The target is an Asp23/Gls24 family envelope stress response protein from Actinomycetota.

Target sequence: MKKGTVVLQESDLGKVAISTDAIATIAGRAVDESFGVVDQAGRRGPLRLLRRGRDDRGVRVRETGGGLALELHVVVDYGINLGEVTAMVRSRVVYEVERHTGLVVASVEVHVDDARRAE

Starting minibinder sequence: MKIILEIFIKDGDEDILFLELEFNPDDYSVSEEDGKLYFRAKKSGKVRIFELPEDPSMKVEYKN

Predicted complex (target, then binder):
């Protein structure tokens, strides 16, 4: 199994593969664009100064037998409705990932790691 | 002969690999129109369509 890609098609005649880093990027953009989300885990606060390069810890992508399993770590606005935010994040992430990749998203886990006042 | 087509997308200021197509041009063709990439099997006529994220770039290589 090649690390870092999801193979959609592989045969003697042709191969189609999508990068898991790109899936994480697409999902992360969808999270960032969701109302009520103020950050992804690790982007703000003193620990961000210790990060090196790109940190994909806010989105984890795994391939399963039924499709992609996505694990999202978000920071939400302190006064937001968590049920509404998590539902919107899930829906938007599924839409954007499936639209760009053609892959099926089998599950999305949304973890609210922190709440901060939006500034 | 095979063609390797790699599509890259932006993540901040960085280009990251999005899609890799490896194919024999006798069997498949590739075209792009209005932000969509079409990967067509010549015999069956089956098409895979990828809606490319913003600002894609492409790299083409040839393999014996």
């Amino acid at each position: 199994m090649k690390k870092g890609t999801v193979v959609l098609q592989e045969s003697d005649l042709g191969k189609v593969a999508i990068s898991t880093d790109a899936i994480a990027t697409i999902a992360g953009r969808a999270v960032d664009e969701s109302f009520g989300v103020v950050d992804q885990a690790g982007r703000r606060g003193p620990l961000r100064l210790l990060r090196r390069g790109r940190d994909d810890r806010g989105v984890r992508v795994r391939e399963t037998g039924g499709g992609l399993a996505l694990e999202l770590h978000v920071v939400v606005d302190y006064g937001i409705n968590l049920g509404e935010v998590t539902a919107m994040v899930r829906s938007r992430v599924v839409y954007e990932v499936e639209r760009h990749t053609g892959l099926v998203v089998a599950s999305v886990e949304v973890h609210v790691d922190d709440a901060r006042r939006a500034e | 002969m095979k063609i390797i087509l790699e599509i890259f997308i932006k993540d901040g200021d960085e280009d990251i690999l999005f899609l890799e197509l490896e194919f024999n041009p006798d069997d498949y063709s590739v075209s792009e129109e209005d932000g969509k990439l079409y990967f067509r099997a010549k015999k069956s006529g089956k098409v895979r369509i990828f809606e490319l994220p913003e600002d894609p770039s492409m790299k083409v290589e040839y393999k014996n």

All structures and binding effects described here are computed predictions, not measurements.

Trial 1 puts tryptophan in place of the binder's Asp11 and glutamine in place of Glu20. Asp11 touches target Thr25 and forms a salt bridge with Arg54, while Glu20 pairs its backbone with target Ala17. The variant underperforms the starting design, our baseline, in silico. Tryptophan lies against target Thr25 and Arg29, and the backbone pairing survives. Giving up a polar partner for Arg54 may be the cost.

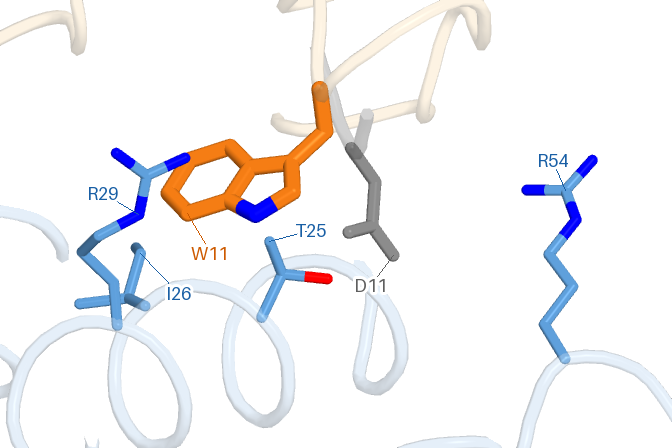
Tryptophan in place of Asp11 near target Thr25, Ile26, Arg29 and Arg54, with the old side chain gray, the new one orange and the target blue. Here and below, any dashes link polar atoms that lie close in one sampled model; some don't hold up in repeat predictions, and the text doesn't count them.

Trial 2 tries aspartate in place of Glu22, whose backbone pairs with target Lys15, and glutamine in place of Glu51, which forms a salt bridge with target Arg99 and a backbone hydrogen bond to His100. Binding is predicted to be worse. Asp22 keeps the pairing, but Gln51 only rests against His100. Either the shorter acid or the lost bonds could be responsible.

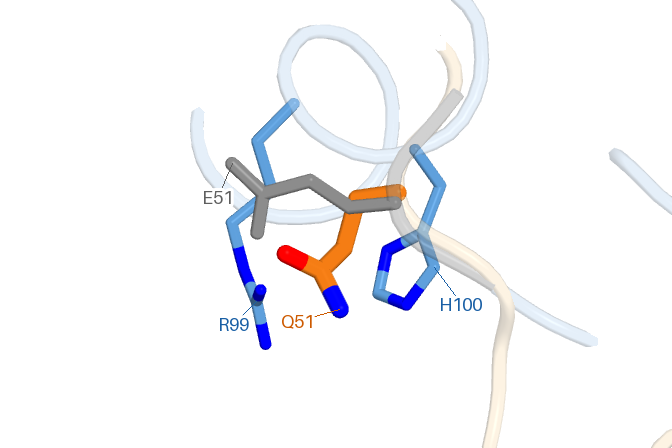
Glutamine in place of Glu51, beside target Arg99 and His100.

Trial 3 again has glutamine in place of Glu51, now with aspartate in place of Asn24, a loop residue that grazes target Leu13. The pair is inferior by the score. Gln51 touches target Arg99 and His100 without the salt bridge, and Asp24 makes no lasting contact. The binder's Tyr28 and Arg48 lose hydrogen bonds to target Gln9 and Leu8, respectively, suggesting a wider disturbance.

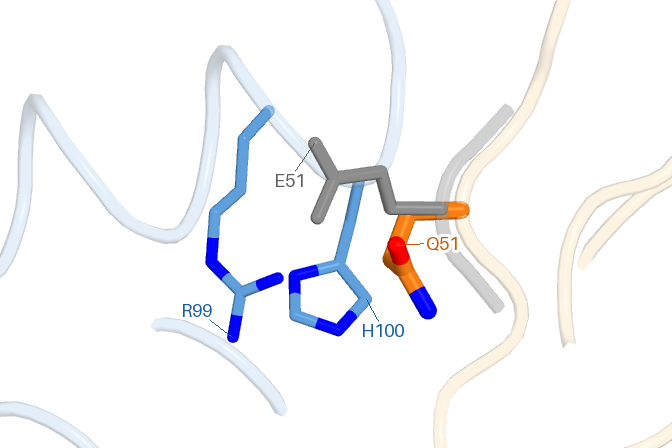
Glutamine in place of Glu51, with target Arg99 and His100.

In trial 4, histidine stands in place of the binder's Lys2, which brushes target Asp12, and alanine in place of Pro53, which lies against target Ile26 and His100. By the model, this variant is less likely to bind. His2 finds no stable partner, Ala53 only skims target Arg29 and His100, and the binder's Phe18 leaves Ile26. Poorer cover of that hydrophobic helix residue is a plausible cause.

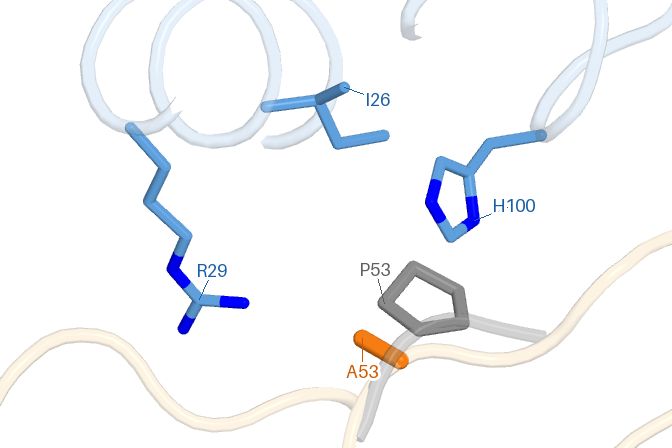
Alanine in place of Pro53, near target Ile26, Arg29 and His100.

Trial 5 introduces leucine in place of Glu20, the backbone partner of target Ala17, and tyrosine in place of Asp27, a loop residue just reaching target Leu13. The design outperforms the baseline in silico, and both swaps are carried forward. Leu20 preserves the pairing and Tyr27 settles against Leu13, although the binder's Glu14 loses its salt bridge to target Arg54. An aromatic ring probably suits leucine better than an acid does, but the swaps are not tested separately.

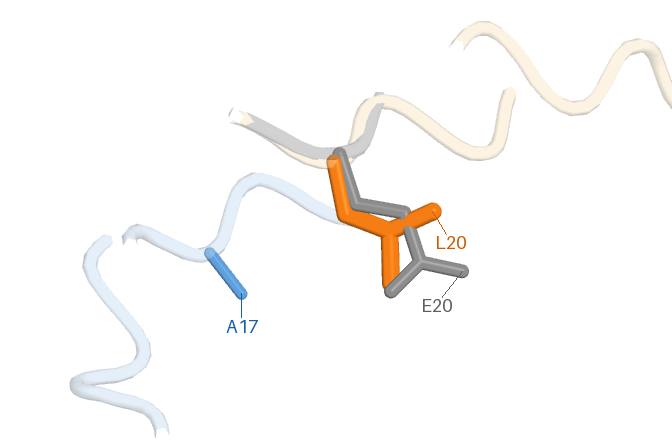
Leucine in place of Glu20, opposite target Ala17.

Trial 6 puts tyrosine in place of Phe18 and asparagine in place of Glu22. Phe18 contacts target Ile18, Ala22 and Ile26, and the two binder residues pair their backbones with target Ser19 and Lys15, respectively. Predicted binding is far worse. These contacts persist, but the binder's Lys2, Ile9 and Asp11 lose theirs with target Asp12, Ala22 and Thr25. The added hydroxyl may fit poorly among nonpolar side chains.

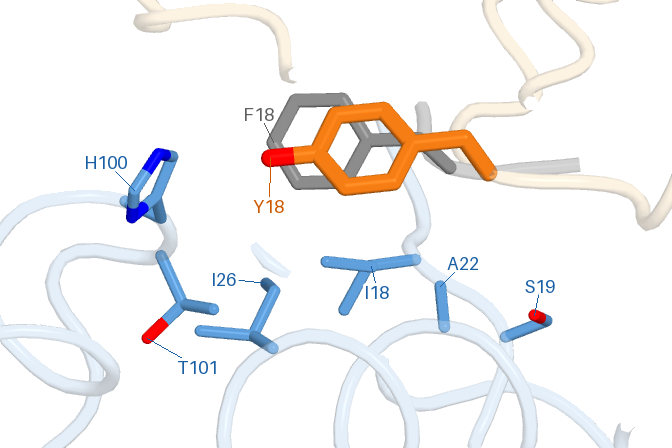
Tyrosine in place of Phe18, among target Ile18, Ser19, Ala22, Ile26, His100 and Thr101.

Trial 7 has proline in place of the binder's Lys2, which hydrogen-bonds to the backbone of target Asp12 in this baseline, and tyrosine in place of Phe50, which covers target Leu8, Val16 and Ile18. The result is markedly inferior by the score. Pro2 loses the bond and Tyr50 loses Ile18. Proline lacks lysine's hydrogen-bond donors, and a hydroxyl may be unwelcome on this greasy patch.

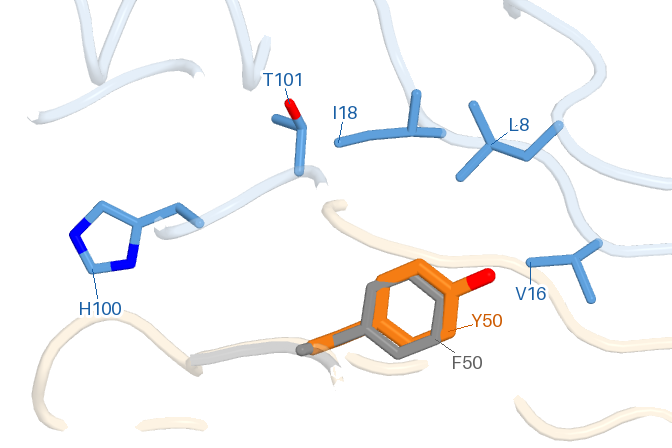
Tyrosine in place of Phe50, near target Leu8, Val16, Ile18, His100 and Thr101.

For trial 8, valine goes in place of Ile9, which touches target Ala22, and lysine in place of Tyr27, which leans on target Leu13. The model finds the variant much less likely to bind. Both new side chains make only glancing contact with those partners. Valine is probably too short to reach the helix well, and lysine offers no broad ring face to the leucine.

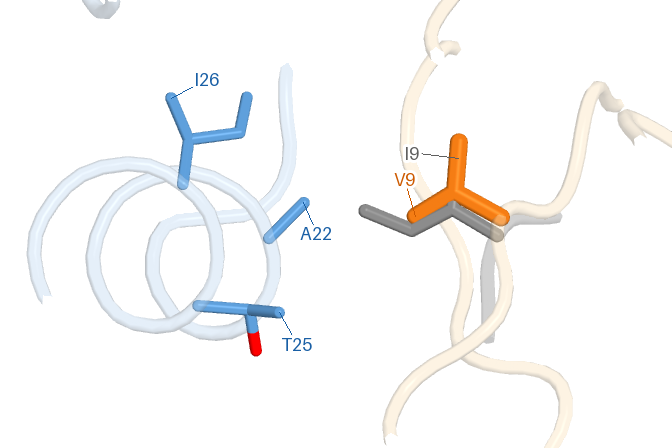
Valine in place of Ile9, facing target Ala22, Thr25 and Ile26.

Trial 9 uses glutamine in place of Glu22, the backbone partner of target Lys15, and tyrosine in place of Arg48, which touches target Leu8 and Val16 and hydrogen-bonds to Gln9 and the Leu8 backbone. It underperforms severely in silico. No reliable binding arrangement emerges, so new contacts cannot be read. Tyrosine may be unable to reproduce arginine's flexible reach and multiple donors, though Gln22 could also be responsible.

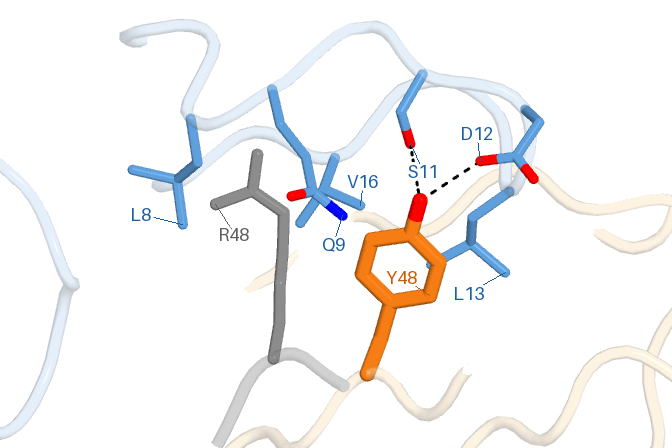
Tyrosine in place of Arg48, with target Leu8, Gln9, Ser11, Asp12, Leu13 and Val16.

Trial 10 tests histidine in place of Phe18, on the hydrophobic patch around target Ile18, and serine in place of Glu51, the salt-bridge partner of target Arg99. The variant is predicted to bind far worse. His18 hydrogen-bonds to the backbone of target His100 but leaves Ile18. Ser51 pairs its backbone with Arg99, and the binder's Pro53 loses target Ile26 and His100. The new polar bonds apparently cannot make up for what is lost.

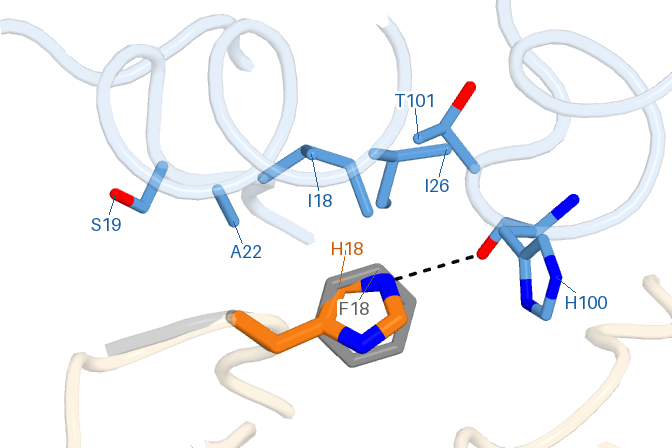
Histidine in place of Phe18, among target Ile18, Ser19, Ala22, Ile26, His100 and Thr101.

Trial 11 brings leucine in place of Phe18 and valine in place of Phe50, two rings that both contact target Ile18. By the score it is greatly inferior, and the model cannot place the binder with confidence. Both replacements are hydrophobic but smaller, so together they may leave the center of the interface underfilled.

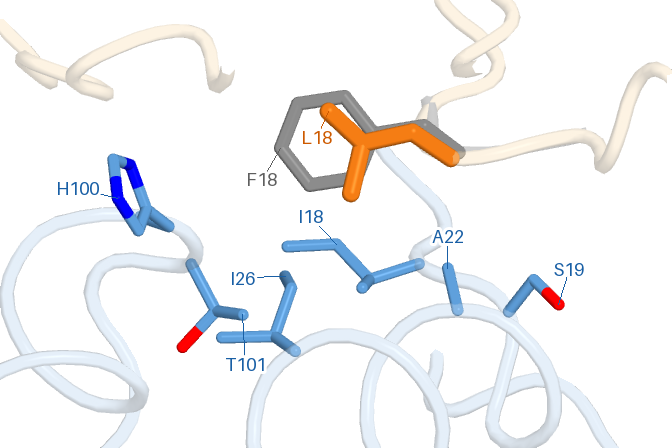
Leucine in place of Phe18, near target Ile18, Ser19, Ala22, Ile26, His100 and Thr101.

Trial 12 puts methionine in place of Ile9 and asparagine in place of Asp11, which in this baseline touch target Ala22 and Thr25, respectively. The model rates it more likely to bind, and it becomes the baseline. Met9 spans target Ala22, Thr25 and Ile26. Asn11 hydrogen-bonds to target Thr25, Asp56 and the Asp55 backbone, and the binder's Glu14 regains its salt bridge with Arg54. Methionine's length and the amide's ability to donate hydrogen bonds may both help.

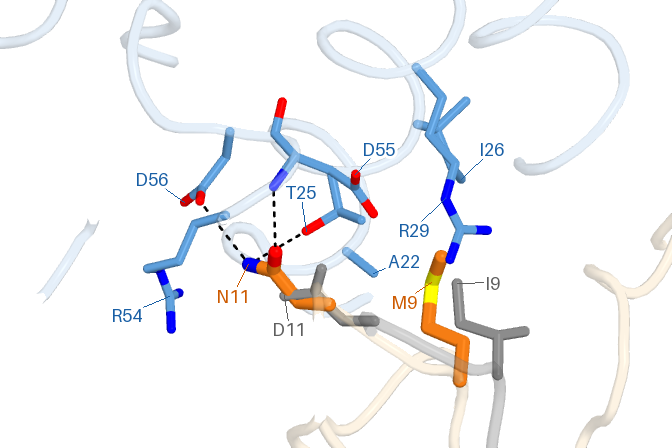
Methionine in place of Ile9 and asparagine in place of Asp11, with target Ala22, Thr25, Ile26, Arg29 and Arg54 to Asp56.

Trial 13 has isoleucine in place of the binder's Lys2, which bonds to the backbone of target Asp12, and tyrosine in place of Phe39, which touches target Val16. The variant underperforms by a wide margin in silico. Neither new residue holds a contact, and the binder's Asn11 loses its hydrogen bonds to target Thr25 and Asp55. Losing the lysine's anchor may let the binder shift.

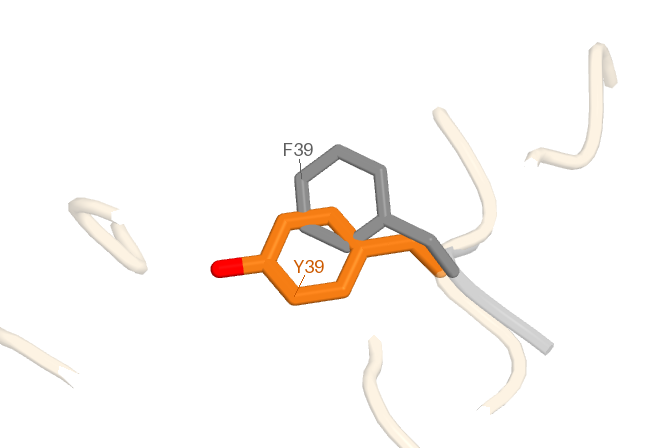
Tyrosine in place of Phe39, with the old binder laid onto the new pose and no target residue close enough to draw.

Trial 14 combines glutamine in place of Glu22, opposite target Lys15, with leucine in place of Glu51, which engages target Arg99 and His100. Binding is predicted to be much worse, and no dependable model of the complex results. Leucine offers arginine no polar partner, but Gln22 is shared with the similarly unresolved trial 9, so it is also suspect.

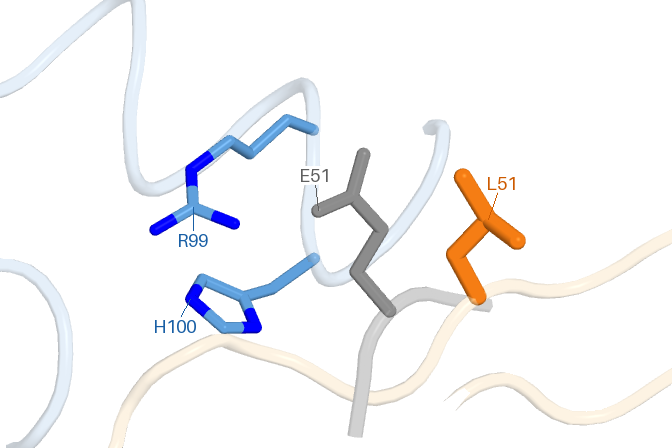
Leucine in place of Glu51 near target Arg99 and His100, with the variant laid onto the earlier design's pose.

Trial 15 tries aspartate in place of Asn11, which bonds to target Thr25, Asp55 and Asp56, and glutamine in place of Glu51, the partner of target Arg99. It is inferior by the score. Asp11 forms salt bridges with target Arg54 and Arg57 but loses the amide's hydrogen bonds. Gln51 bonds to Arg99 without a salt bridge. A donor may suit this mixed-charge target loop better than an acid does.

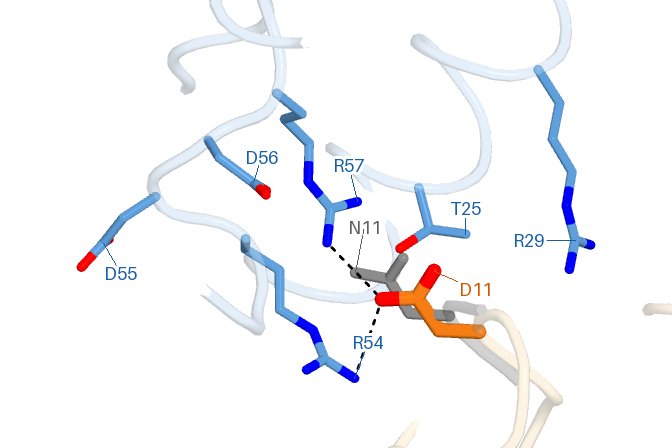
Aspartate in place of Asn11, near target Thr25, Arg29 and Arg54 to Arg57.

Trial 16 pairs tyrosine in place of Phe39, next to target Val16, with glutamine in place of Glu51, next to target Arg99 and His100. Predicted binding is about unchanged, and the baseline stays. Tyr39 keeps the Val16 contact, while Gln51 pairs its backbone with Arg99 and makes a further hydrogen bond to it. Both swaps seem tolerable, which points toward Ile2 and Asp11 as the liabilities in trials 13 and 15.

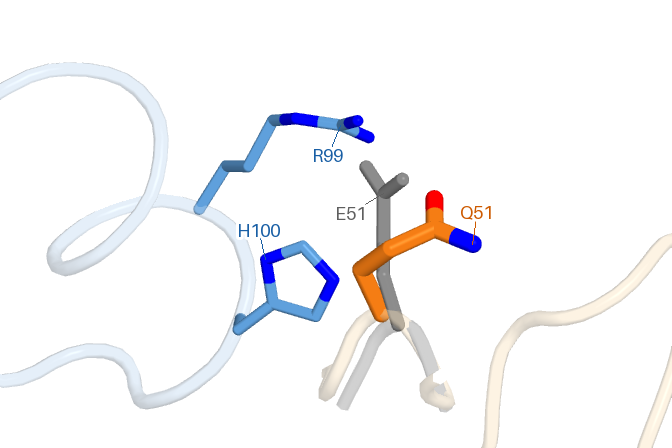
Glutamine in place of Glu51, alongside target Arg99 and His100.

Trial 17 puts isoleucine in place of Met9, which spans target Ala22, Thr25 and Ile26, and glutamine in place of Leu17, which touches target Ser19 and bonds to it through the backbone. By the model, binding is far less likely. Ile9 misses Ile26, Gln17 keeps only the backbone bond, and the binder's Asn11 loses its hold on target Thr25, Arg54 and Asp55. Reduced nonpolar contact may unsettle the neighboring polar network.

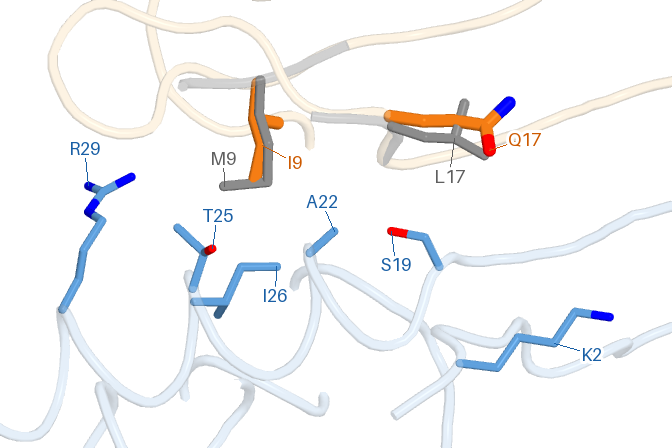
Isoleucine in place of Met9 and glutamine in place of Leu17, with target Lys2, Ser19, Ala22, Thr25, Ile26 and Arg29.

Trial 18 uses threonine in place of Glu32, a strand residue with no regular target contact, and glutamine in place of Glu51, the salt-bridge partner of target Arg99. The design is superior by the score, and both swaps are kept. Gln51 again hydrogen-bonds to Arg99, the binder's Phe50 regains target Leu8, and Thr32 stays clear of the target. The contacts do not readily explain the gain, though threonine's preference for strands might steady the binder.

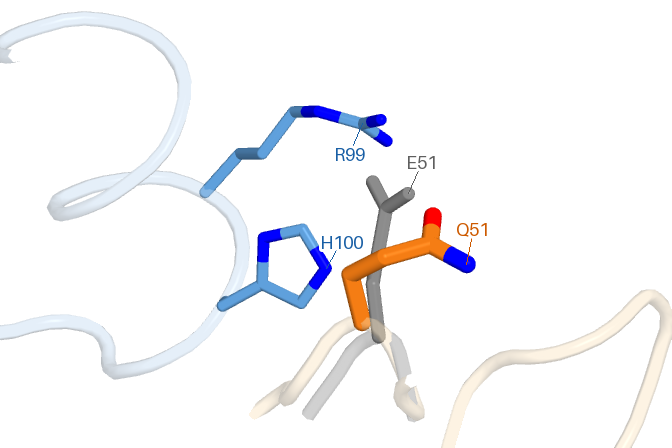
Glutamine in place of Glu51, against target Arg99 and His100.

This design is the best overall. It carries Met9, Asn11, Leu20, Tyr27, Thr32 and Gln51, has a confidently modelled interface, and is predicted to bind far better than the start.

Final sequence: MKIILEIFMKNGDEDILFLLLEFNPDYYSVSTEDGKLYFRAKKSGKVRIFQLPEDPSMKVEYKN

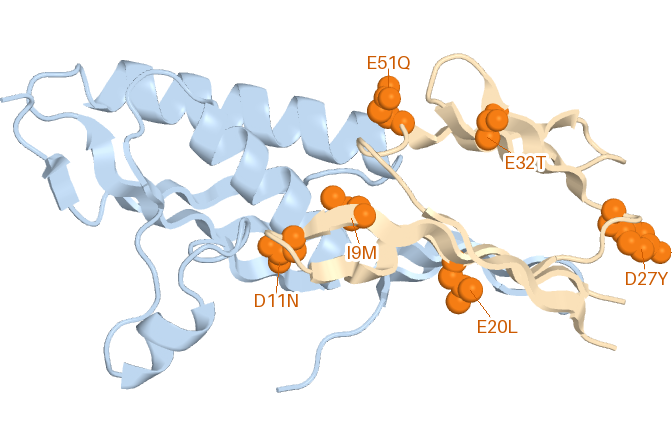
The whole final complex, with the target pale blue, the binder pale orange and side chains that differ from the start as orange spheres.

Although swaps come in pairs and single effects remain uncertain, the predictions favor a binder strand that pairs with target Lys15, Ala17 and Ser19, backed by nonpolar side chains. They favor phenylalanine at binder positions 18 and 50, over the patch around target Ile18; a long, flexible methionine at 9, across the target helix at Ala22, Thr25 and Ile26; and tyrosine at 27, against target Leu13.

Around that core, they favor hydrogen-bond donors: the binder's Asn11 for target Thr25, Asp55 and Asp56, its Arg48 for target Leu8 and Gln9, and its Lys2 for target Asp12. Binder position 51 accepts glutamate or, in the later designs, glutamine beside target Arg99, so that salt bridge appears dispensable. The predictions argue against smaller or more polar replacements for the two central phenylalanines, a shorter side chain at position 9, and replacing the binder's Lys2, Glu22 or Pro53. Every variant that changes one of those three is predicted to bind worse, even when the backbone pairing survives.